# Designing a minibinder against a DUF2553 family protein

Our target was a DUF2553 family protein from Xylanibacillus composti.

Target sequence: MQIHIEQASMERTEDKRFVGKVYVRVEGHKQPYEIIVDSKNMKDWGYALYFQRDSGPEEEIDALDAYIDEHEDVFERIVQAAKDAYQEGKERD

Starting minibinder: MLSFEEARERLLRALEENGRSAARIEIVPDEENDEVRILVFEKEDPDQPRIRMDATIDDFFDEDSFEMILQLFGRFLAKGPPYRYMYIKIRREQ

The predicted pose of the binder on its target:
Amino acid sequence: MQIHIEQASMERTEDKRFVGKVYVRVEGHKQPYEIIVDSKNMKDWGYALYFQRDSGPEEEIDALDAYIDEHEDVFERIVQAAKDAYQEGKERD
Amino acid sequence: MLSFEEARERLLRALEENGRSAARIEIVPDEENDEVRILVFEKEDPDQPRIRMDATIDDFFDEDSFEMILQLFGRFLAKGPPYRYMYIKIRREQ
């Protein structure tokens, strides 16, 4: 499965959580995805996966979820993209 | 400690606070894999879950971990309609 990270951002909320938003497109899938990652400590991550705009096929989002679950390096890529975006924004401010 | 009933109540409250239809919540333990799956069904489409949440049993009953689940759930609900599918998981670095 070929996963393309289209955009990424991350902010630190007032309650000191890290919240990342990562837009993802999968080659061959009909609709793009949005992934939210959330953590207090940058070690334990919750994530939510859903269609960015209009819903695509359920079997496609199920396949992406299973792929991320099986491939830690893909999940780490997604989280790292958000972390990199956070660091870039911090350096400008 | 969190119970299934308290977890359901908190999730239903989050739905109501965001103006969603009354929903059915199924909490499905899988003791063989040490996981809990939460399926949220909305009135508009009662045959398919709109939100699927997976966590280990330990994470589901841990208050800090469940709070993270609620935060993600609330952020998704705050985006407003229409949402279609949402998968929530907690992953830990080893």
């Amino acid at each position: 499965m070929q996963i393309h990270i289209e955009q990424a951002s991350m902010e630190r909320t007032e309650d000191k959580r890290f919240v990342g938003k990562v837009y993802v497109r999968v080659e061959g899938h009909k609709q793009p995805y949005e992934i939210i990652v959330d953590s207090k400590n940058m070690k334990d991550w919750g994530y939510a996966l859903y269609f960015q705009r209009d819903s695509g096929p359920e079997e496609e989002i199920d396949a992406l979820d299973a792929y991320i679950d099986e491939h830690e390096d893909v999940f780490e890529r997604i989280v790292q993209a958000a972390k990199d975006a956070y660091q870039e924004g911090k350096e400008r401010d | 400690m969190l119970s299934f009933e308290e977890a359901r109540e908190r999730l239903l409250r989050a739905l109501e606070e965001n103006g969603r239809s009354a929903a059915r919540i199924e909490i499905v333990p899988d003791e063989e894999n040490d996981e809990v799956r939460i399926l949220v069904f909305e009135k508009e489409d009662p045959d398919q879950p709109r939100i699927r949440m997976d966590a280990t049993i330990d994470d589901f009953f841990d208050e800090d971990s469940f709070e993270m689940i609620l935060q993600l759930f609330g952020r998704f609900l705050a985006k407003g309609p229409p949402y279609r599918y949402m998968y929530i998981k907690i992953r830990r670095e080893q």

All structures and binding outcomes here were computed with a model rather than measured.

## 1. Y85R and Y87W

Predicted binding with Y85R and Y87W held about level, so we kept the starting design as our baseline. In a binder loop, Arg85 made a salt bridge to the target's Glu58 but gave up the tyrosine's contact with Phe51. On the binder's fourth strand, Trp87 kept its backbone bond to the target's Leu49 but lost a hydrogen bond to Asp62. Gains and losses may have cancelled.

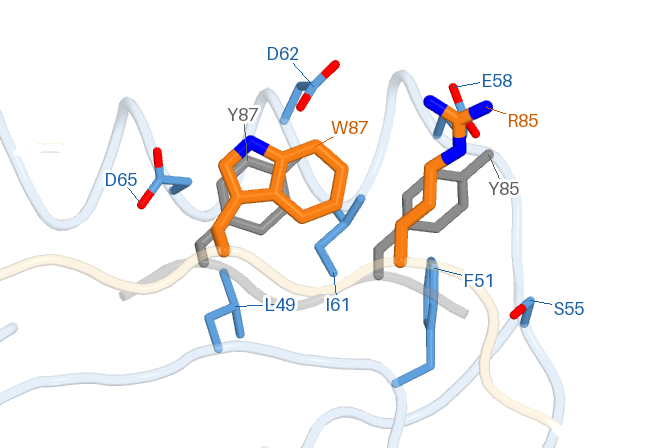
Y85R and Y87W near the target's Phe51, Glu58 and Asp62, with old side chains in gray, new ones in orange and target residues in blue. These views use one predicted model apiece and draw its polar contacts as dashes; the description keeps to bonds found in a majority of the models.

## 2. E93H

We computed E93H against the baseline, and the outcome was positive for binding. Near the binder's tail, Glu93 had paired its backbone with the target's Lys43. His93 paired with Trp45 instead and lay against the target's Phe75.

Notice that the pairing slid by two residues: the binder's Lys89 now bonded to the target's Leu49, and its Arg91 to Tyr47. This realignment may have mattered as much as the histidine's own contacts. We carried E93H forward.

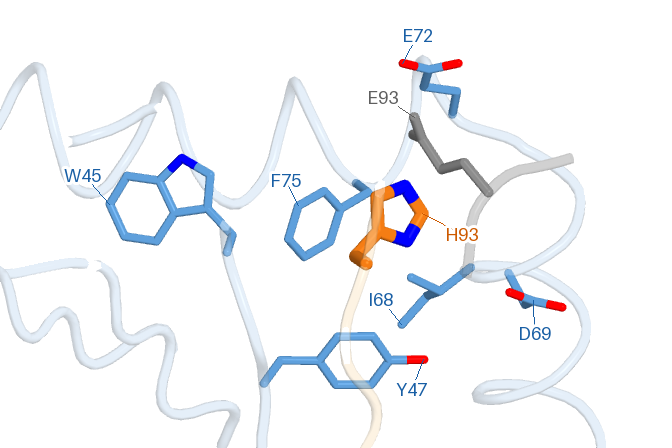
E93H near the target's Trp45 and Phe75, with the old binder laid onto the new pose.

## 3. Q71W and R91L

Q71W with R91L gave a worse predicted binder. On the binder's third helix, Trp71 extended the glutamine's contact with the target's Arg17 to Val19 and Asp38. Leu91, on the fourth strand, still touched the target's Tyr47 but lost the arginine's hydrogen bonds to it and its salt bridges to Asp65 and Asp69. Those losses were a plausible cause, though the mutations came together. We kept neither.

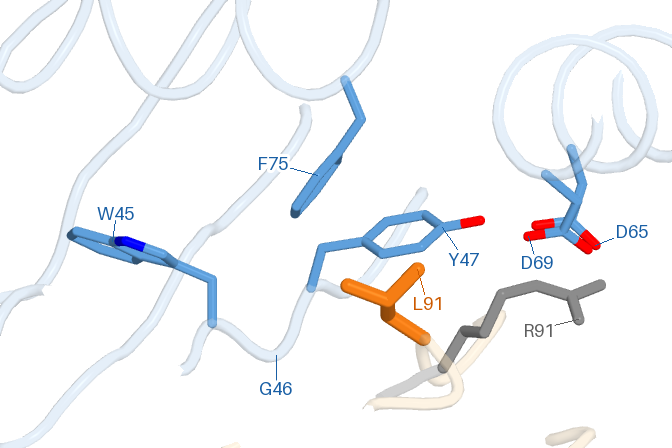
R91L beside the target's Tyr47, Asp65, Asp69 and Phe75.

## 4. F76K

For F76K, the binding outlook was likely neutral. Like the phenylalanine, this helix lysine rested on the target's Tyr50, and it added a salt bridge to Glu34. However, the binder's Leu72 lost contact with the target's Asp38, Gly46 and Tyr47, perhaps offsetting that gain. The baseline stood.

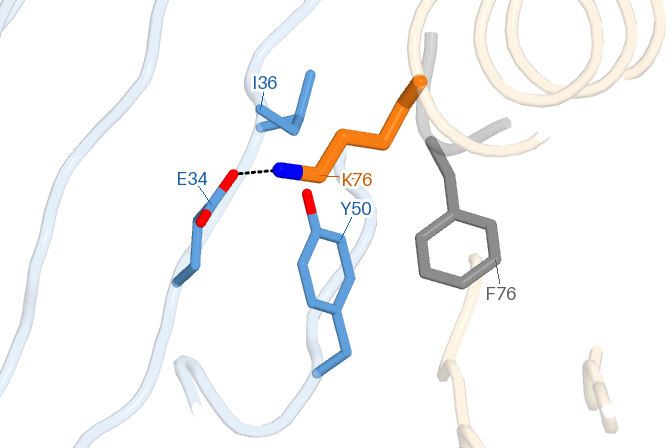
F76K beside the target's Glu34, Ile36 and Tyr50.

## 5. R91E

Predicted binding with R91E worsened. The arginine's bonds to the target's Tyr47, Asp65 and Asp69 vanished, and the binder moved, leaving Glu91 near the target's Glu72 and Glu76. We had put a negative charge against an acidic surface, so repulsion was a reasonable explanation. Arg91 stayed.

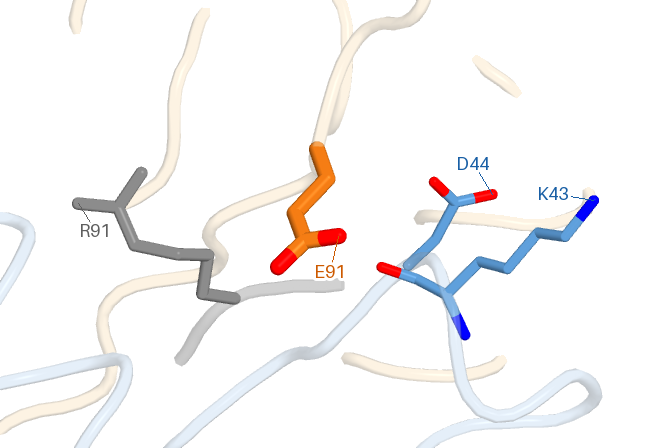
R91E with the target's Lys43 and Asp44, the old binder laid onto the new pose.

## 6. R91F and R92S

Computed against the baseline, R91F with R92S came out negative for binding. Phe91 lay against the target's Tyr47 and Phe75, but a neutral ring could not replace the salt bridges to Asp65 and Asp69. Binder position 92 only grazed the target with either side chain, which pointed to position 91 without proving it. We dropped both.

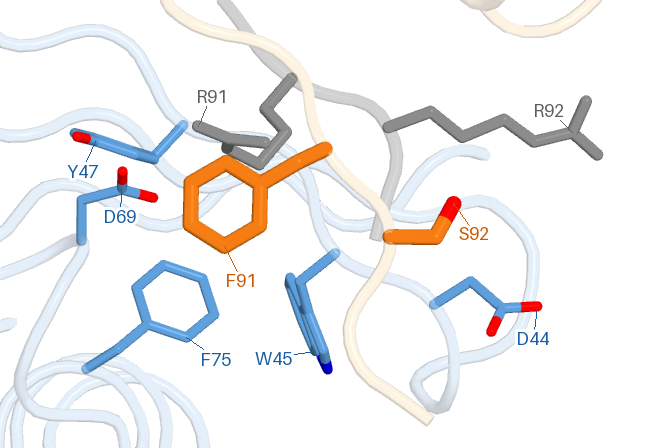
R91F and R92S near the target's Trp45, Tyr47 and Phe75, the old binder laid onto the new pose.

## 7. M68Y and K89R

M68Y with K89R made a far worse predicted binder, and we discarded the pair. On the binder's helix, Met68 had nestled against the target's Trp45 and Gly46. Tyr68 traded that packing for hydrogen bonds to the backbone of Asp38 and Gly46.

Meanwhile, Arg89 paired with the target's Tyr47 rather than Leu49, and its charge met Asp65 and Asp69 rather than Asp62. The strand had slipped toward its original alignment, though we could not tell which mutation was responsible.

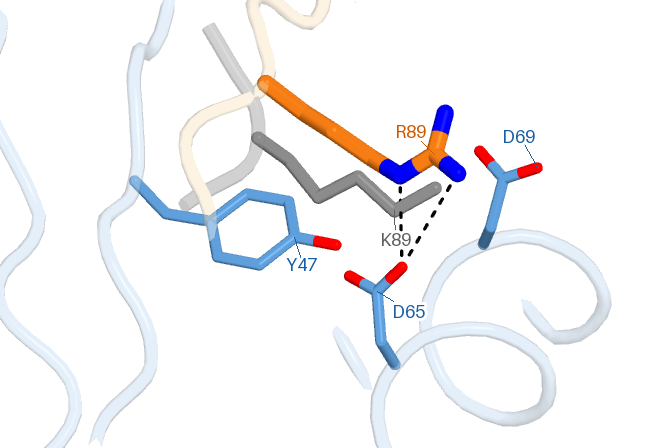
K89R near the target's Tyr47, Asp65 and Asp69, the old binder laid onto the new pose.

## 8. I90Q

The binding outlook for I90Q was likely negative. On the binder's fourth strand, Ile90 had sat against the target's Ala48, whereas the polar glutamine only brushed Gly46 and Tyr47. The binder shifted, and its Lys89 lost the backbone bond to the target's Leu49. A nonpolar contact here seemed to help seat the strand, and we kept the baseline.

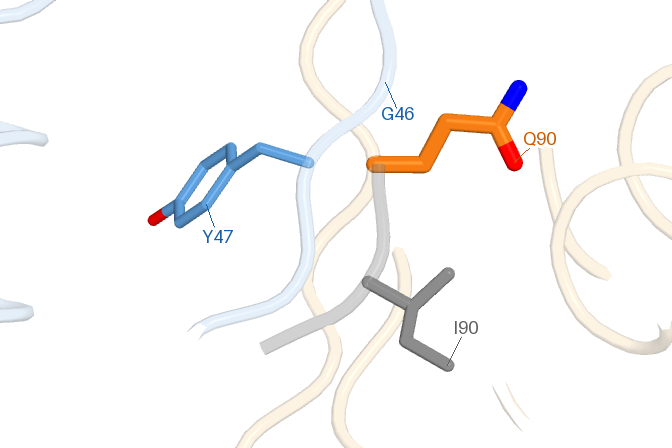
I90Q near the target's Gly46 and Tyr47, the old binder laid onto the new pose.

## 9. K89R and I90V

With K89R and I90V, predicted binding declined. Val90 lacked the isoleucine's contact with the target's Ala48. The binder's Tyr87, Arg89 and Arg91 paired with the target's Leu49, Tyr47 and Trp45, respectively, which was the starting alignment again. That slip may have explained the decline, but we could not pin it on either mutation. Neither was retained.

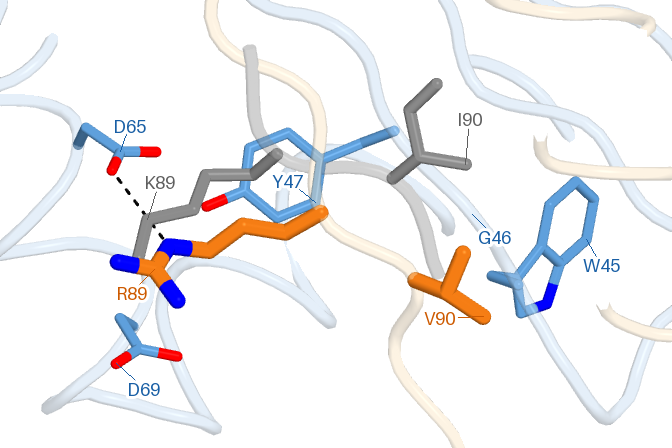
K89R and I90V near the target's Gly46, Tyr47, Asp65 and Asp69, the old binder laid onto the new pose.

## 10. H93L

We computed H93L against the baseline, and the result was negative for binding. Leucine kept both the backbone bond to the target's Trp45 and the contact with Phe75, so the local contacts offered little explanation. Elsewhere, some packing disappeared, including that of the binder's Ile90 on the target's Ala48. His93 stayed.

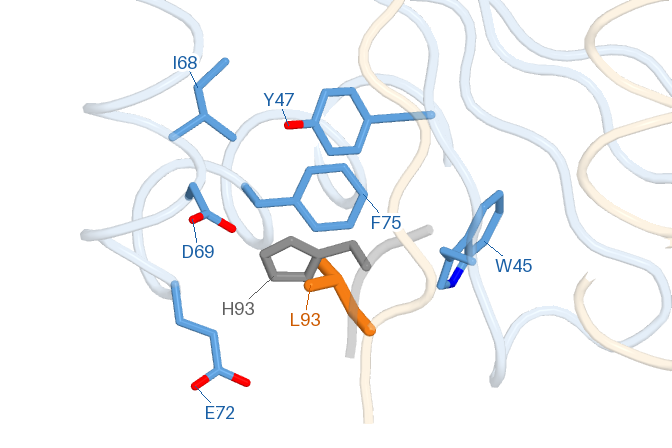
H93L beside the target's Trp45 and Phe75.

## 11. F76Y

F76Y produced a worse predicted binder. Both rings rested on the target's Tyr50, but the added hydroxyl found no partner, unlike the lysine tried earlier. The binder's Arg91 also lost a hydrogen bond to the target's Tyr47. An unsatisfied polar group may have carried a cost, and we kept Phe76.

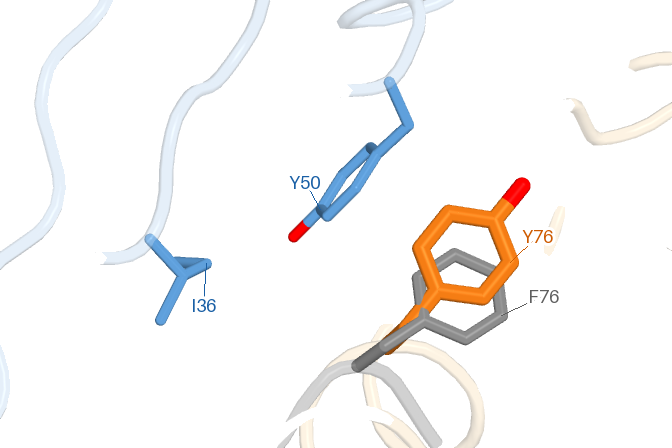
F76Y beside the target's Ile36 and Tyr50.

## 12. M86A

For M86A, the binding outlook was likely positive, and this variant became our baseline. In the current pose, neither methionine nor alanine at this strand position touched the target consistently. The one addition was packing between the binder's Arg91 and the target's Asp65. The effect was presumably indirect, and the contacts did not really explain it.

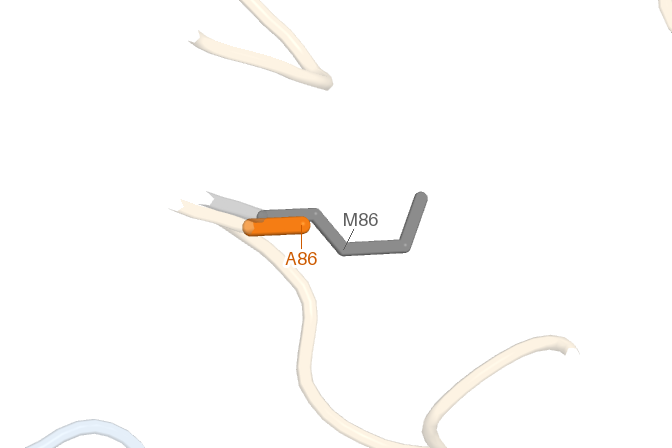
M86A, with no target residue close enough to be drawn.

## 13. R91M

Predicted binding with R91M fell sharply. Methionine touched the target's Tyr47 and Phe75 but could make no salt bridges to Asp65 and Asp69. The binder moved, and the backbone partner of position 91 changed from Tyr47 to Trp45. A long, flexible side chain was apparently no substitute for arginine's charge and hydrogen bonds, so Arg91 remained.

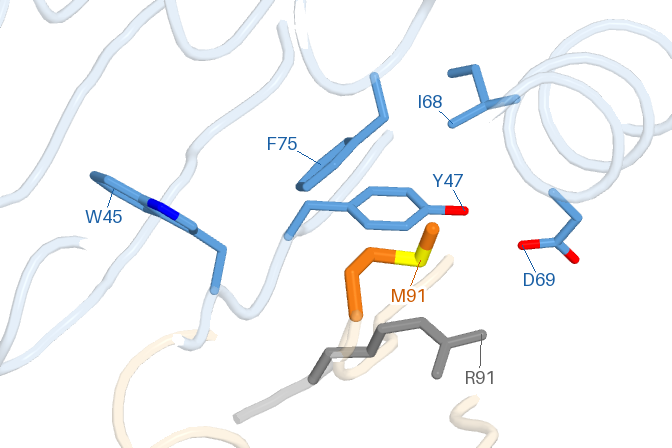
R91M near the target's Trp45, Tyr47 and Phe75, the old binder laid onto the new pose.

## 14. R75A and K89R

Computed against the baseline, R75A with K89R came out positive for binding. On the binder's helix, Ala75 kept contact with the target's Ile36, giving up a salt bridge to Asp38 but also removing a positive charge near Arg17. The binder's Lys79 gained a salt bridge to the target's Glu11.

This time Arg89 stayed paired with the target's Leu49 and bridged both Asp62 and Asp65, where lysine had bridged only Asp62. K89R had appeared in two losing variants, so its context seemed to matter. We carried both mutations forward, unable to divide the credit.

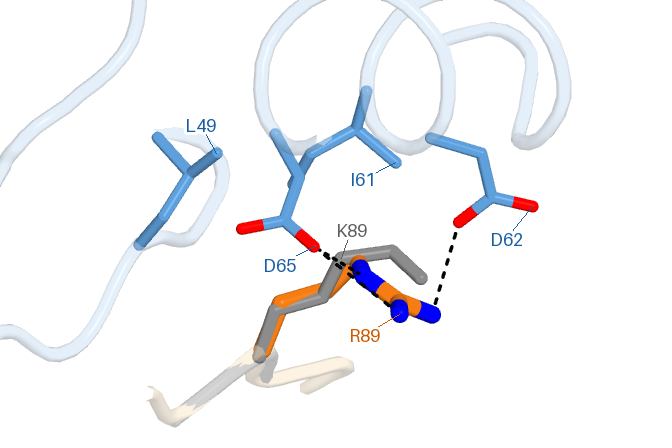
K89R beside the target's Leu49, Ile61, Asp62 and Asp65.

## 15. M68I

M68I gave a far worse predicted binder. Methionine had reached the target's Trp45 and Gly46, while the shorter, branched isoleucine scarcely met Asp38 and Gly46. Farther along, the binder's Lys79 lost contacts with the target's Val19 and Lys21. Being hydrophobic was apparently not enough here without the right shape. We kept Met68.

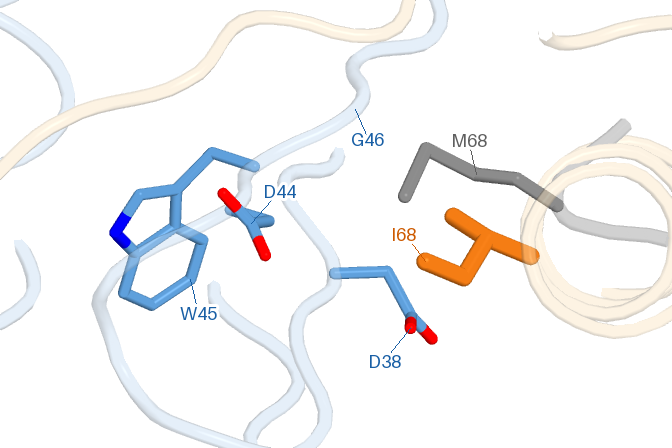
M68I near the target's Asp38, Trp45 and Gly46.

## 16. M68I and H93D

The binding outlook for M68I with H93D was likely very negative. Ile68 touched the target's Asp38 in place of Trp45 and Gly46. The binder shifted, and Asp93 left the target's Trp45 and Phe75 to pair with Lys43, as the original glutamate had. Since M68I alone had fared badly, we could not judge the aspartate's share. The baseline stood.

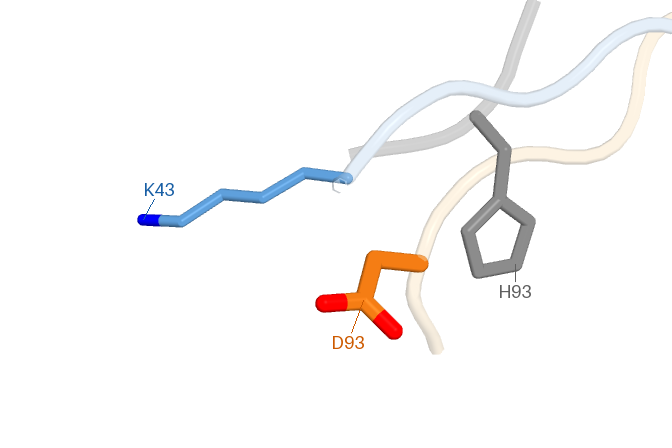
H93D beside the target's Lys43, the old binder laid onto the new pose.

## 17. F76L and Y85R

With F76L and Y85R, predicted binding worsened greatly. Leu76 still touched the target's Tyr50, and Arg85 made salt bridges to Glu58 and Asp62, where tyrosine had made only glancing contact. But the binder shifted, its Tyr87 again pairing with the target's Leu49 and its Lys79 losing Glu11. The new salt bridges seemed not to compensate for the altered pose, and we dropped both mutations.

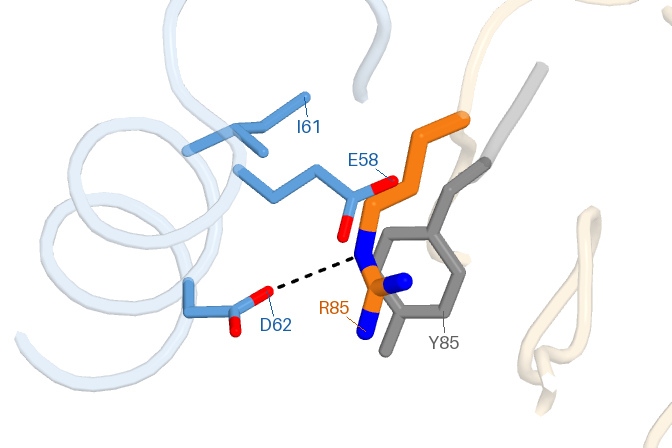
Y85R near the target's Glu58, Ile61 and Asp62, the old binder laid onto the new pose.

## 18. K79D

We computed K79D against the baseline, and the outcome was strongly negative for binding. From the binder's helix, Lys79 had bridged to the target's Glu11, lain against Val19 and made a backbone hydrogen bond with Lys21. Aspartate offered only a salt bridge to Lys21. Both lysine's reach and its charge probably mattered, so it stayed.

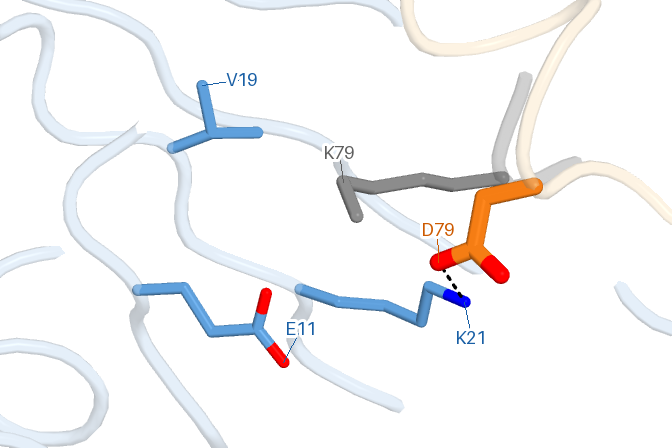
K79D beside the target's Glu11, Val19 and Lys21.

## 19. Y83M and I90V

Y83M with I90V made a better predicted binder, and we kept both. In the binder's loop, Tyr83 had hydrogen-bonded to the backbone of the target's Gln52 and Arg53. Met83 instead lay along Arg53, Asp54 and Ser55, while the binder's Pro81 picked up Gln52. Val90, unlike in its earlier pairing, preserved the contact with the target's Ala48. A closer fit between the loops may have helped, although neither mutation was tested alone.

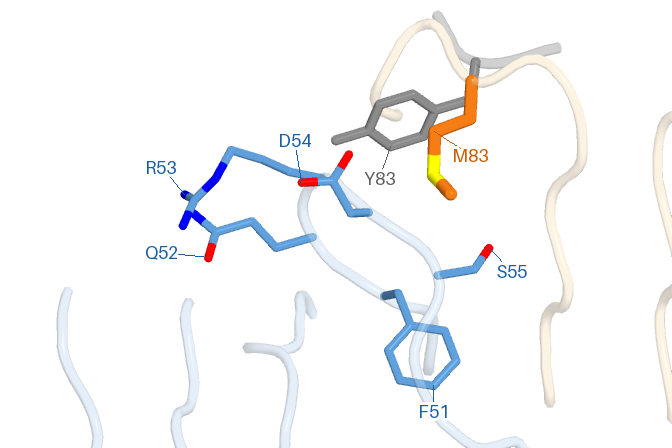
Y83M beside the target's Gln52, Arg53, Asp54 and Ser55.

## What this target wants from a binder

Our best design carried R75A, Y83M, M86A, K89R, I90V and E93H. It was predicted to bind far better than the start, with a confidently modelled interface.

Final sequence: MLSFEEARERLLRALEENGRSAARIEIVPDEENDEVRILVFEKEDPDQPRIRMDATIDDFFDEDSFEMILQLFGAFLAKGPPMRYAYIRVRRHQ

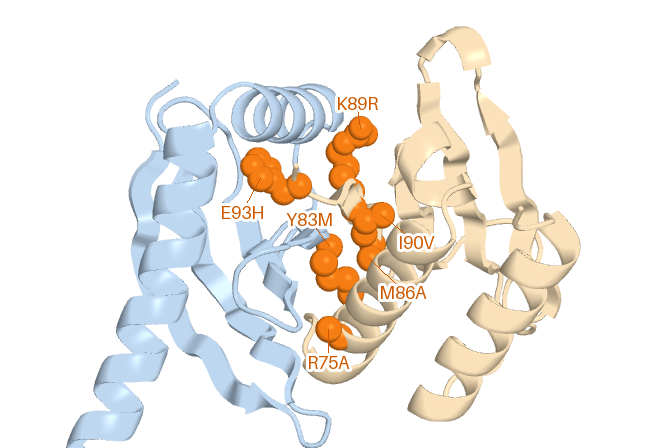
The final complex, with the target in pale blue, the binder in pale orange and the side chains that differ from the start as orange spheres.

The predictions favored a binder strand paired with the target's strand, with binder positions 89, 91 and 93 opposite Leu49, Tyr47 and Trp45. Positive side chains at 89 and especially 91 suited the target's Asp62, Asp65 and Asp69, and every variant that replaced Arg91 fared worse. Histidine was preferred at 93, against the target's Phe75, and a nonpolar residue at 90, against Ala48.

On the binder's helix, the predictions favored methionine at 68 against the target's Trp45 and Gly46, and lysine at 79 reaching Glu11. Leu72, never varied, covered the target's strand. Binder position 76, on the target's Tyr50, took phenylalanine or lysine but fared worse with tyrosine. Alanine at 86 helped for unclear reasons, while Ala75 and Met83 were supported only as parts of pairs.

The predictions argued against acidic residues at binder positions 79 and 91, isoleucine at 68 and glutamine at 90. They also warned against changes that slid the strand back toward its starting alignment, even when new salt bridges came with them.